Q: The target is small ribosomal subunit protein uS17 from Thermoprotei: MEVKNIGIPHVLPPASVCDDPLCPWHGHLKVRLKLLEVTVEKVRMHKAAVVIHEWLHYIRKYNRYERRRKRMRVRVPECIEVKPGDKVIIAETRPLSKTIAWVVIGKKEDVVEWKAKHETLQA

The starting minibinder is: DSEREYRRMQMERIAENARKSSPALARELLRVLRSRRARRELRRELRRIARENRALAFNVMYFVMHYGYYDPSRADEGIDELLRFLEEKLAGQ

Co-folded model of the target and the binder:
């Protein structure tokens, strides 16, 4: 039984196991440290999904923020079930197709919340 | 502290999986974790468990192999922590 470190701290391994060769947890796909929290918009066949990434862009000239958003196509490993509306963490990968260079590594609920804990640390 | 919370979440996931397994498999996992001799053959022992529950075996191995932020010299410490946690959480079975 081969178990590898995916290189991403504080993301729980999936509760199930799969045989997908492009699973970052159970297969051979390597992921990069570039991570995004995105919302699943649509689930497609062949282990793919359309997700929405939103962020705030500061405009220095006008001293204000604009909401930016884009739709992205991402791979979903077999061991991670997603539905429209779910918040997931995706990691950048090598191009898997012309339109896919990201893979879901976990749902937001499987990520340890760093921000709240750091705000409560007392030395 | 963030590492401690992460470890707790991992152990909760393992405990839940063990509860959903057969009582015999949960007892076998505990036997493996208690035994110093079985620990030296941990991969072999977990391959046996994987025949019945691959996810349980995978997540136990992942926890132990990457304890202390991927420090393999602390594997026995990880096993001890997991054992104490599982003995507490499975005592009501």
């Amino acid at each position: 039984m081969e178990v590898k470190n995916i290189g991403i701290p504080h993301v729980l391994p999936p509760a199930s196991v799969c045989d997908d060769p492009l699973c970052p947890w159970h297969g051979h796909l390597k992921v990069r440290l570039k991570l995004l929290e995105v919302t699943v918009e649509k689930v497609r066949m062949h282990k793919a999904a359309v997700v929405i990434h939103e962020w705030l862009h500061y405009i220095r000239k006008y001293n204000r923020y604009e909401r930016r958003r884009k739709r992205m196509r991402v791979r979903v490993p077999e061991c991670i079930e997603v539905k429209p509306g779910d918040k997931v963490i995706i990691a950048e990968t090598r191009p898997l197709s012309k339109t896919i260079a990201w893979v879901v590594i976990g749902k937001k609920e499987d990520v340890v919340e760093w921000k709240a804990k750091h705000e409560t640390l007392q030395a | 502290d963030s590492e401690r919370e992460y470890r707790r979440m991992q152990m909760e996931r393992i405990a839940e999986n063990a509860r959903k397994s057969s009582p015999a498999l949960a007892r076998e996992l505990l036997r493996v974790l208690r035994s110093r001799r079985a620990r030296r053959e941990l991969r072999r022992e977990l391959r046996r468990i994987a025949r019945e529950n691959r996810a349980l075996a995978f997540n136990v191995m992942y926890f132990v192999m990457h304890y202390g932020y991927y420090d393999p010299s602390r594997a026995d410490e990880g096993i001890d922590e997991l054992l104490r946690f599982l003995e507490e959480k499975l005592a009501g079975q």

A: Every structure and effect described here is computed rather than measured.

Q: Rate R13Y with N59V as positive, negative or null for predicted affinity.

A: Strongly negative, most likely. In the starting binder, Arg13 in helix 1 lies against the target's Leu12 and Ala15, hydrogen-bonds to its Pro13 backbone and forms a salt bridge with its Asp110. Asn59 in helix 5 hydrogen-bonds to the target's Pro14 backbone. Tyrosine lacks the charge and valine's side chain cannot hydrogen-bond, so either could explain why no reliable complex emerges.

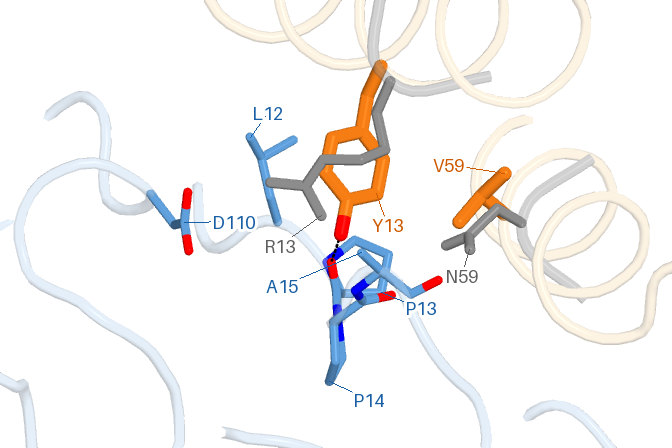
R13Y and N59V near the target's Leu12, Pro13, Pro14, Ala15 and Asp110, with old side chains gray, new ones orange and target residues blue. Dashes in these pictures mark polar contacts in a single prediction; a bond that most other predictions lack is treated as absent in the text.

Q: How is predicted binding affected by S73D?

A: It isn't, really. Neither serine nor aspartate at this helix 6 position keeps contact with the target, so the starting design remains the current lead.

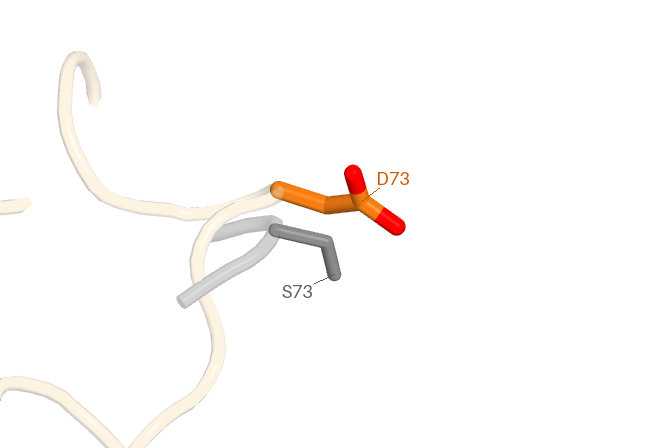
S73D, with no target residue close enough to draw.

Q: If Q10M goes in, is the modelled complex more or less stable?

A: More stable, and Q10M is carried forward. Gln10 in helix 1 rests on the target's Leu12, while methionine only grazes it. A nonpolar neighbour may suit that leucine better, but the contacts alone don't explain the gain.

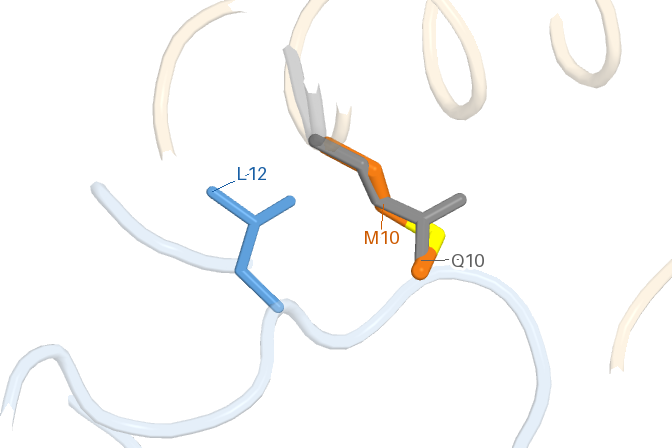
Q10M beside the target's Leu12.

Q: How do A50S and A57P together rate for predicted affinity?

A: Very negative, most likely, with no credible bound arrangement. Ala50 in helix 4 brushes the target's Met1, and Ala57 in helix 5 sits against it. Proline disrupts helical hydrogen bonding, making it the likelier cause, though the pair isn't separated.

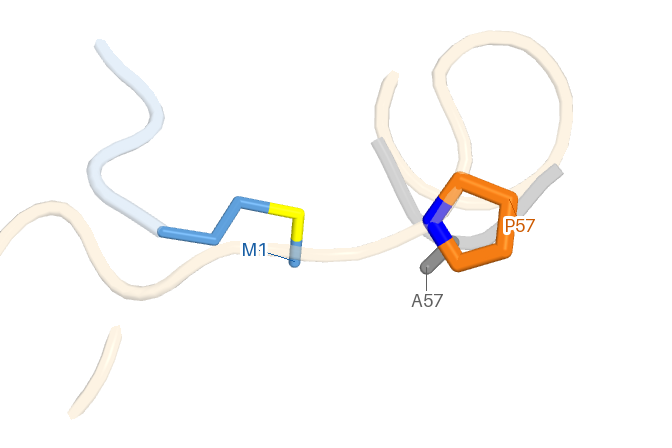
A57P, overlaid on the earlier pose, near the target's Met1.

Q: What do R13V and A55Y do to predicted binding?

A: They weaken it sharply, leaving no dependable pose. Valine cannot reproduce Arg13's salt bridge to the target's Asp110 or its backbone hydrogen bond. Tyrosine may also crowd the spot where Ala55, in helix 5, meets the target's Ser16.

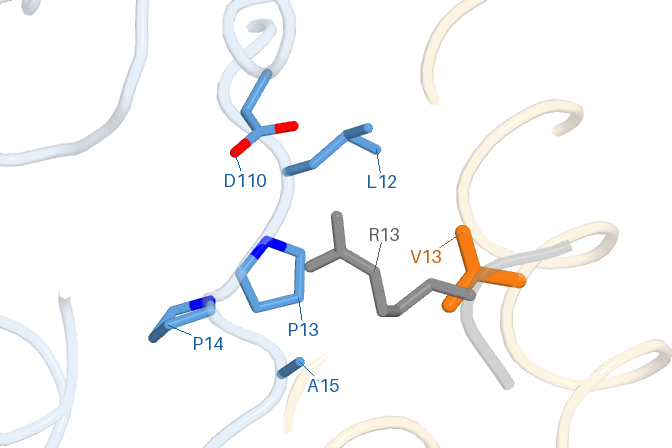
R13V with the target's Leu12, Pro13, Pro14, Ala15 and Asp110.

Q: With D1E and Y70S, is the modelled complex more or less stable?

A: About equally stable, so neither is kept. Binder position 1 has no lasting target contact as either acid. Serine gives up loop residue Tyr70's faint touch on the target's Asn5, and the binder's Tyr6 slips off the target's Leu12, at little apparent cost.

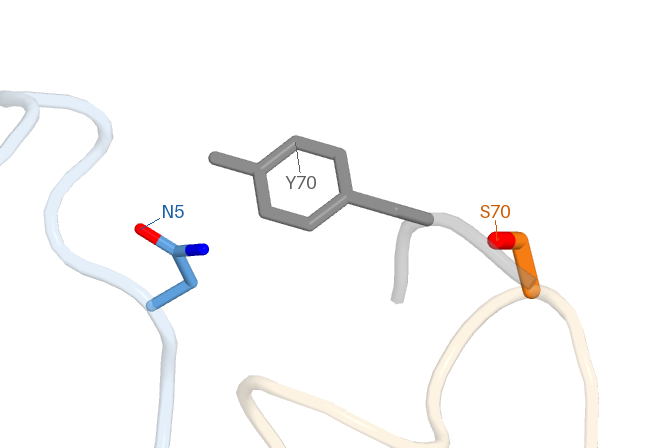
Y70S near the target's Asn5.

Q: Rate A57G for predicted affinity.

A: Null, most likely. Removing the methyl group loosens contact with the target's Met1, while the binder's Arg13 picks up the target's Pro14. That methyl seems dispensable, and the current lead stands.

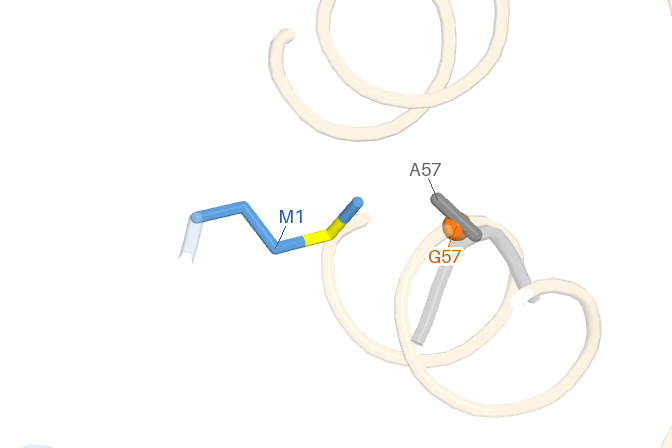
A57G beside the target's Met1.

Q: How does predicted binding respond to D1M?

A: Very negatively. Unlike the aspartate, methionine at the binder's tip reaches the target's Val112, but the binder's Glu5 and Met9 lose that same valine. The binder's Met65 does gain the target's Lys4. Plausibly, the new hydrophobic contact displaces more useful ones along helix 1.

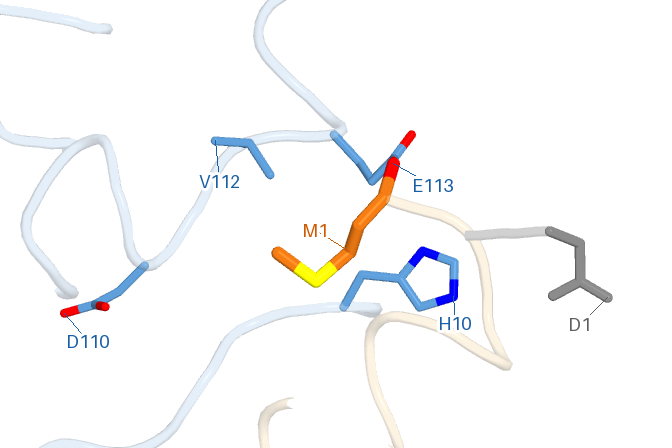
D1M, with the old binder overlaid on the new pose, near the target's His10, Asp110, Val112 and Glu113.

Q: Do N17L and E41R make the modelled complex more or less stable?

A: More stable, and both join the current lead. Position 17 in helix 1 only skims the target's Ala15 before and after, and loop position 41 has no persistent target contact. The binder's Phe58 gains the target's Pro13. Leucine favors helices more than asparagine does, which might help, but neither substitution can be credited alone.

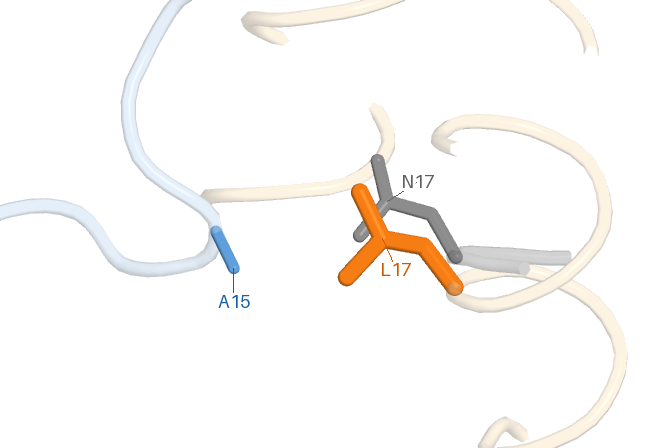
N17L beside the target's Ala15.

Q: Are A55G and M65I positive, negative or null for predicted affinity?

A: Positive, most likely, and both are kept. In helix 5, glycine trades Ala55's contact with the target's Ser16 for light touches on its Ala15 and Val17. Isoleucine retains Met65's contact with the target's Val3 and adds its Lys4. The binder's Leu17 now settles on Ala15, and its Tyr62 reaches Lys4. Together, the substitutions may let the binder seat more closely.

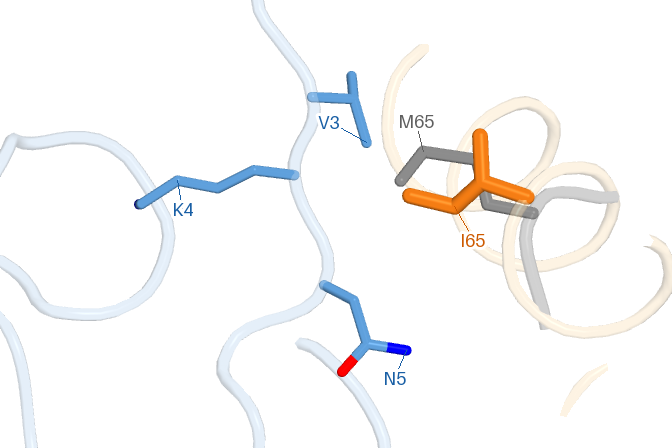
M65I with the target's Val3, Lys4 and Asn5.

Q: How is predicted binding affected by A57I with F63Y?

A: Hardly at all, so the current lead stays. Isoleucine firms up Ala57's now marginal contact with the target's Met1, while position 63, also in helix 5, stays out of the interface. Possibly offsetting this, the binder's Arg13 loses the target's Ala15, and its Tyr62 and Ile65 lose the target's Lys4.

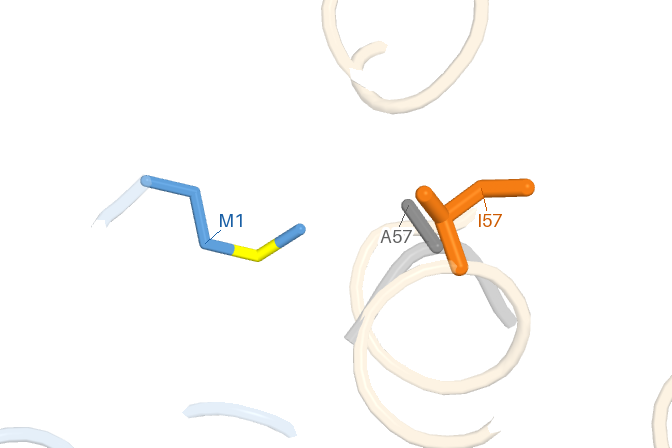
A57I beside the target's Met1.

Q: If Y6H goes in, is the modelled complex more or less stable?

A: Much less stable. Tyr6 in helix 1 covers the target's His10, Val11, Leu12 and Val112 and hydrogen-bonds to the Val11 backbone. Histidine keeps only Val112, presumably being too short and polar to span the patch. The binder shifts, losing hydrogen bonds from its Glu3 to the target's His10 and from its Tyr62 to the target's Ile6 backbone.

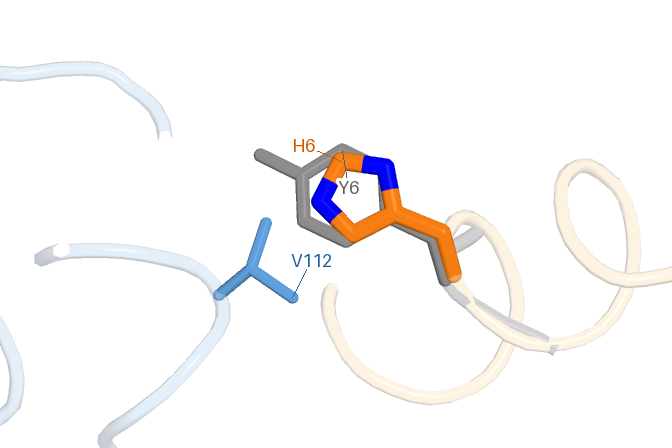
Y6H, with the old binder overlaid on the new pose, near the target's Val112.

Q: Rate N59W for predicted affinity.

A: Strongly negative, most likely. Asn59 nestles against the target's Pro13 and hydrogen-bonds to its Pro14 backbone. Tryptophan instead bonds to the target's Pro9 backbone and lies on its His10 and Val11. The binder moves, and its Arg13 loses Leu12, the Pro13 hydrogen bond and the Asp110 salt bridge. The ring is probably too bulky for the original site.

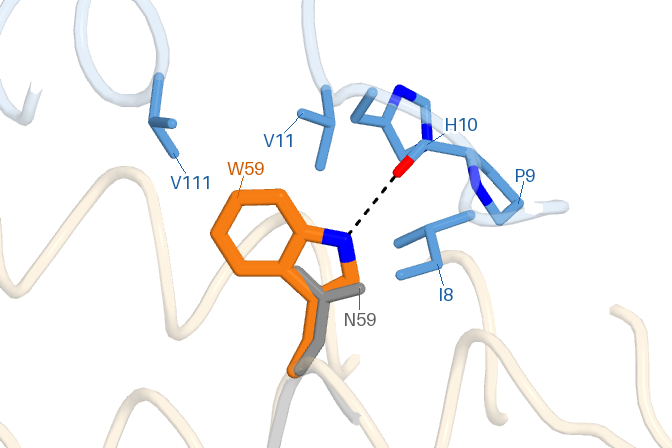
N59W, with the old binder overlaid on the new pose, near the target's Ile8, Pro9, His10, Val11 and Val111.

Q: What do A57I and A75V do to predicted binding?

A: Very little, and neither is adopted. Ile57 meets the target's Met1 more fully than alanine, as does the binder's Met61, and its Ile65 gains the target's Asn5. However, the binder's Arg13 loses the target's Ala15. Position 75 in helix 6 stays clear of the target.

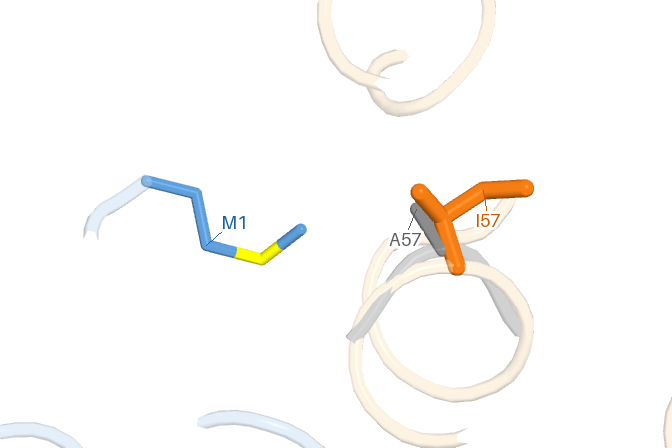
A57I near the target's Met1.

Q: With D1E and M10K, is the modelled complex more or less stable?

A: Far less stable, with no trustworthy pose. D1E was tolerated alongside Y70S, which points toward M10K. Met10 by now rests on the target's Leu12, and a charged lysine plausibly suits that nonpolar surface worse than either methionine or neutral glutamine.

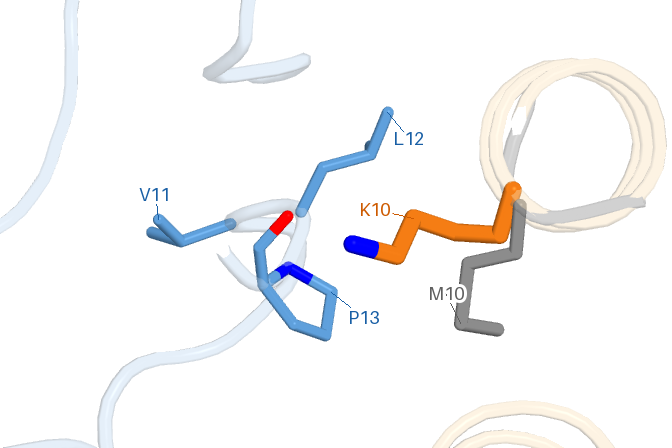
M10K, overlaid on the earlier pose, near the target's Val11, Leu12 and Pro13.

Q: How do Y62I and I65V rate for predicted affinity?

A: Heavily negative, most likely. Tyr62 in helix 5 spans the target's Val3, Lys4, Asn5, Pro13 and Trp25 and hydrogen-bonds to its Ile6 backbone. Isoleucine keeps only Val3 and Pro13, while valine at 65 loses both Val3 and Lys4. Both smaller side chains seem to fall short, although the binder's Met10 gains the target's Pro13.

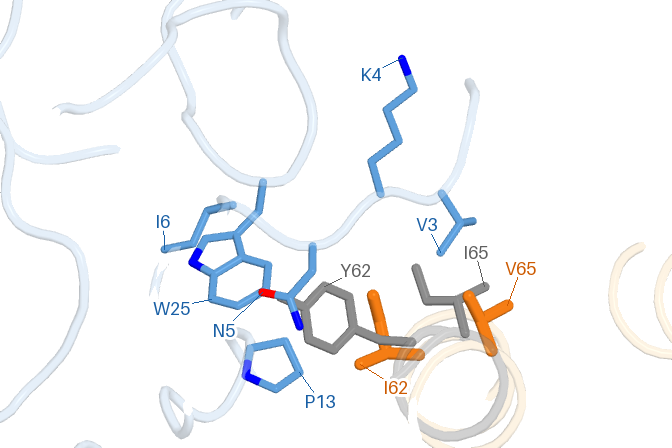
Y62I and I65V with the target's Val3, Lys4, Asn5, Ile6, Pro13 and Trp25.

Q: How is predicted binding affected by A57I alone?

A: It isn't, to speak of, and alanine stays. Isoleucine improves contact with the target's Met1, but the binder's Arg13 and Leu17 both lose the target's Ala15. Across these rounds, extra bulk here appears merely to trade one contact for another.

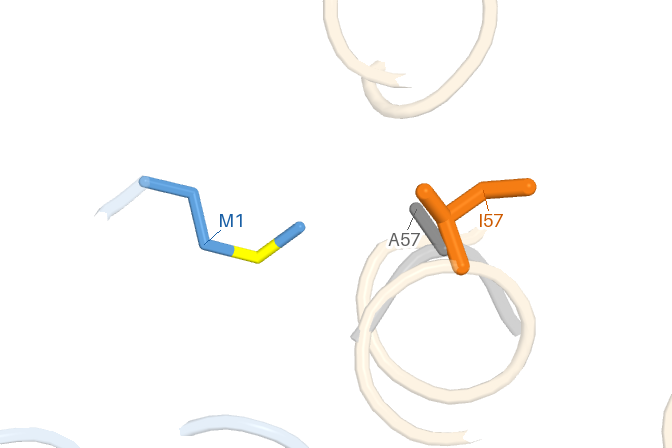
A57I next to the target's Met1.

Q: If E3L and F58H go in, is the modelled complex more or less stable?

A: Less stable, so both are dropped. Leucine in helix 1 cannot make Glu3's hydrogen bond to the target's His10. Phe58 in helix 5 touches the target's Met1, Val3, Pro13, Val17, Trp25 and His26, whereas the smaller, more polar histidine keeps only Val3, Val17 and His26. The binder's Tyr62 also loses its bond to the target's Ile6. New hydrogen bonds from the binder's Arg43 and Tyr70 apparently don't compensate.

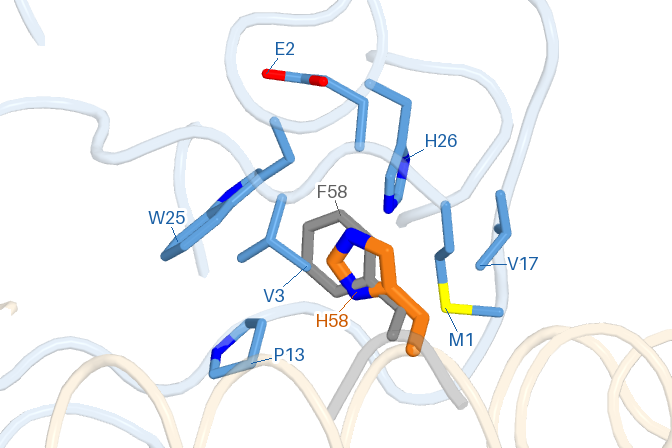
F58H with the target's Met1, Glu2, Val3, Pro13, Val17, Trp25 and His26.

Q: Which design comes out best overall?

A: The one carrying Q10M, N17L, E41R, A55G and M65I, predicted to bind far better than the start: DSEREYRRMMMERIAELARKSSPALARELLRVLRSRRARRRLRRELRRIARENRGLAFNVMYFVIHYGYYDPSRADEGIDELLRFLEEKLAGQ

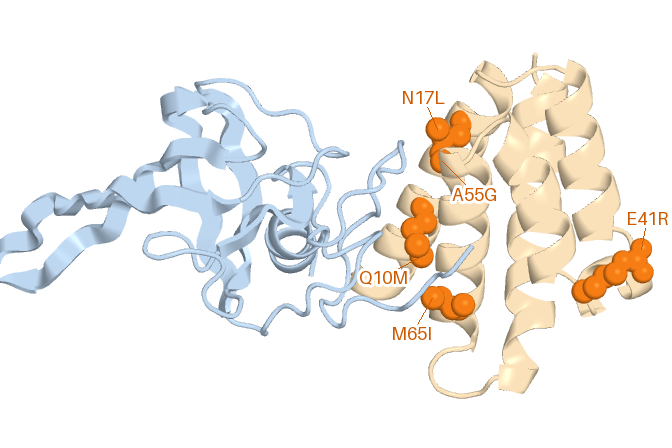
The final complex, with the target pale blue, the binder pale orange and side chains that differ from the start as orange spheres.

Q: What does this target want from a binder?

A: The predictions favor two helices gripping the target's N-terminal loops. In helix 1, they favor Tyr6 across the target's His10 to Leu12, Glu5 and Met9 against its Val112, an uncharged Met10 beside its Leu12, and Arg13 bridging to its Asp110. In helix 5, they favor large aromatics, Phe58 and Tyr62, over the target's Val3, Pro13 and Trp25, a compact hydrogen-bonding Asn59 at its Pro14 backbone, and Arg54 paired with its Asp19. Leu17, Gly55 and Ile65 fit the best design, though each arrives with a second substitution.

They disfavor histidine at binder position 6, tryptophan at 59 and methionine at 1. Paired substitutions also caution against replacing Arg13, shrinking Phe58 or Tyr62, placing lysine at 10 or putting proline in helix 5. Extra bulk at 57 brings no predicted gain.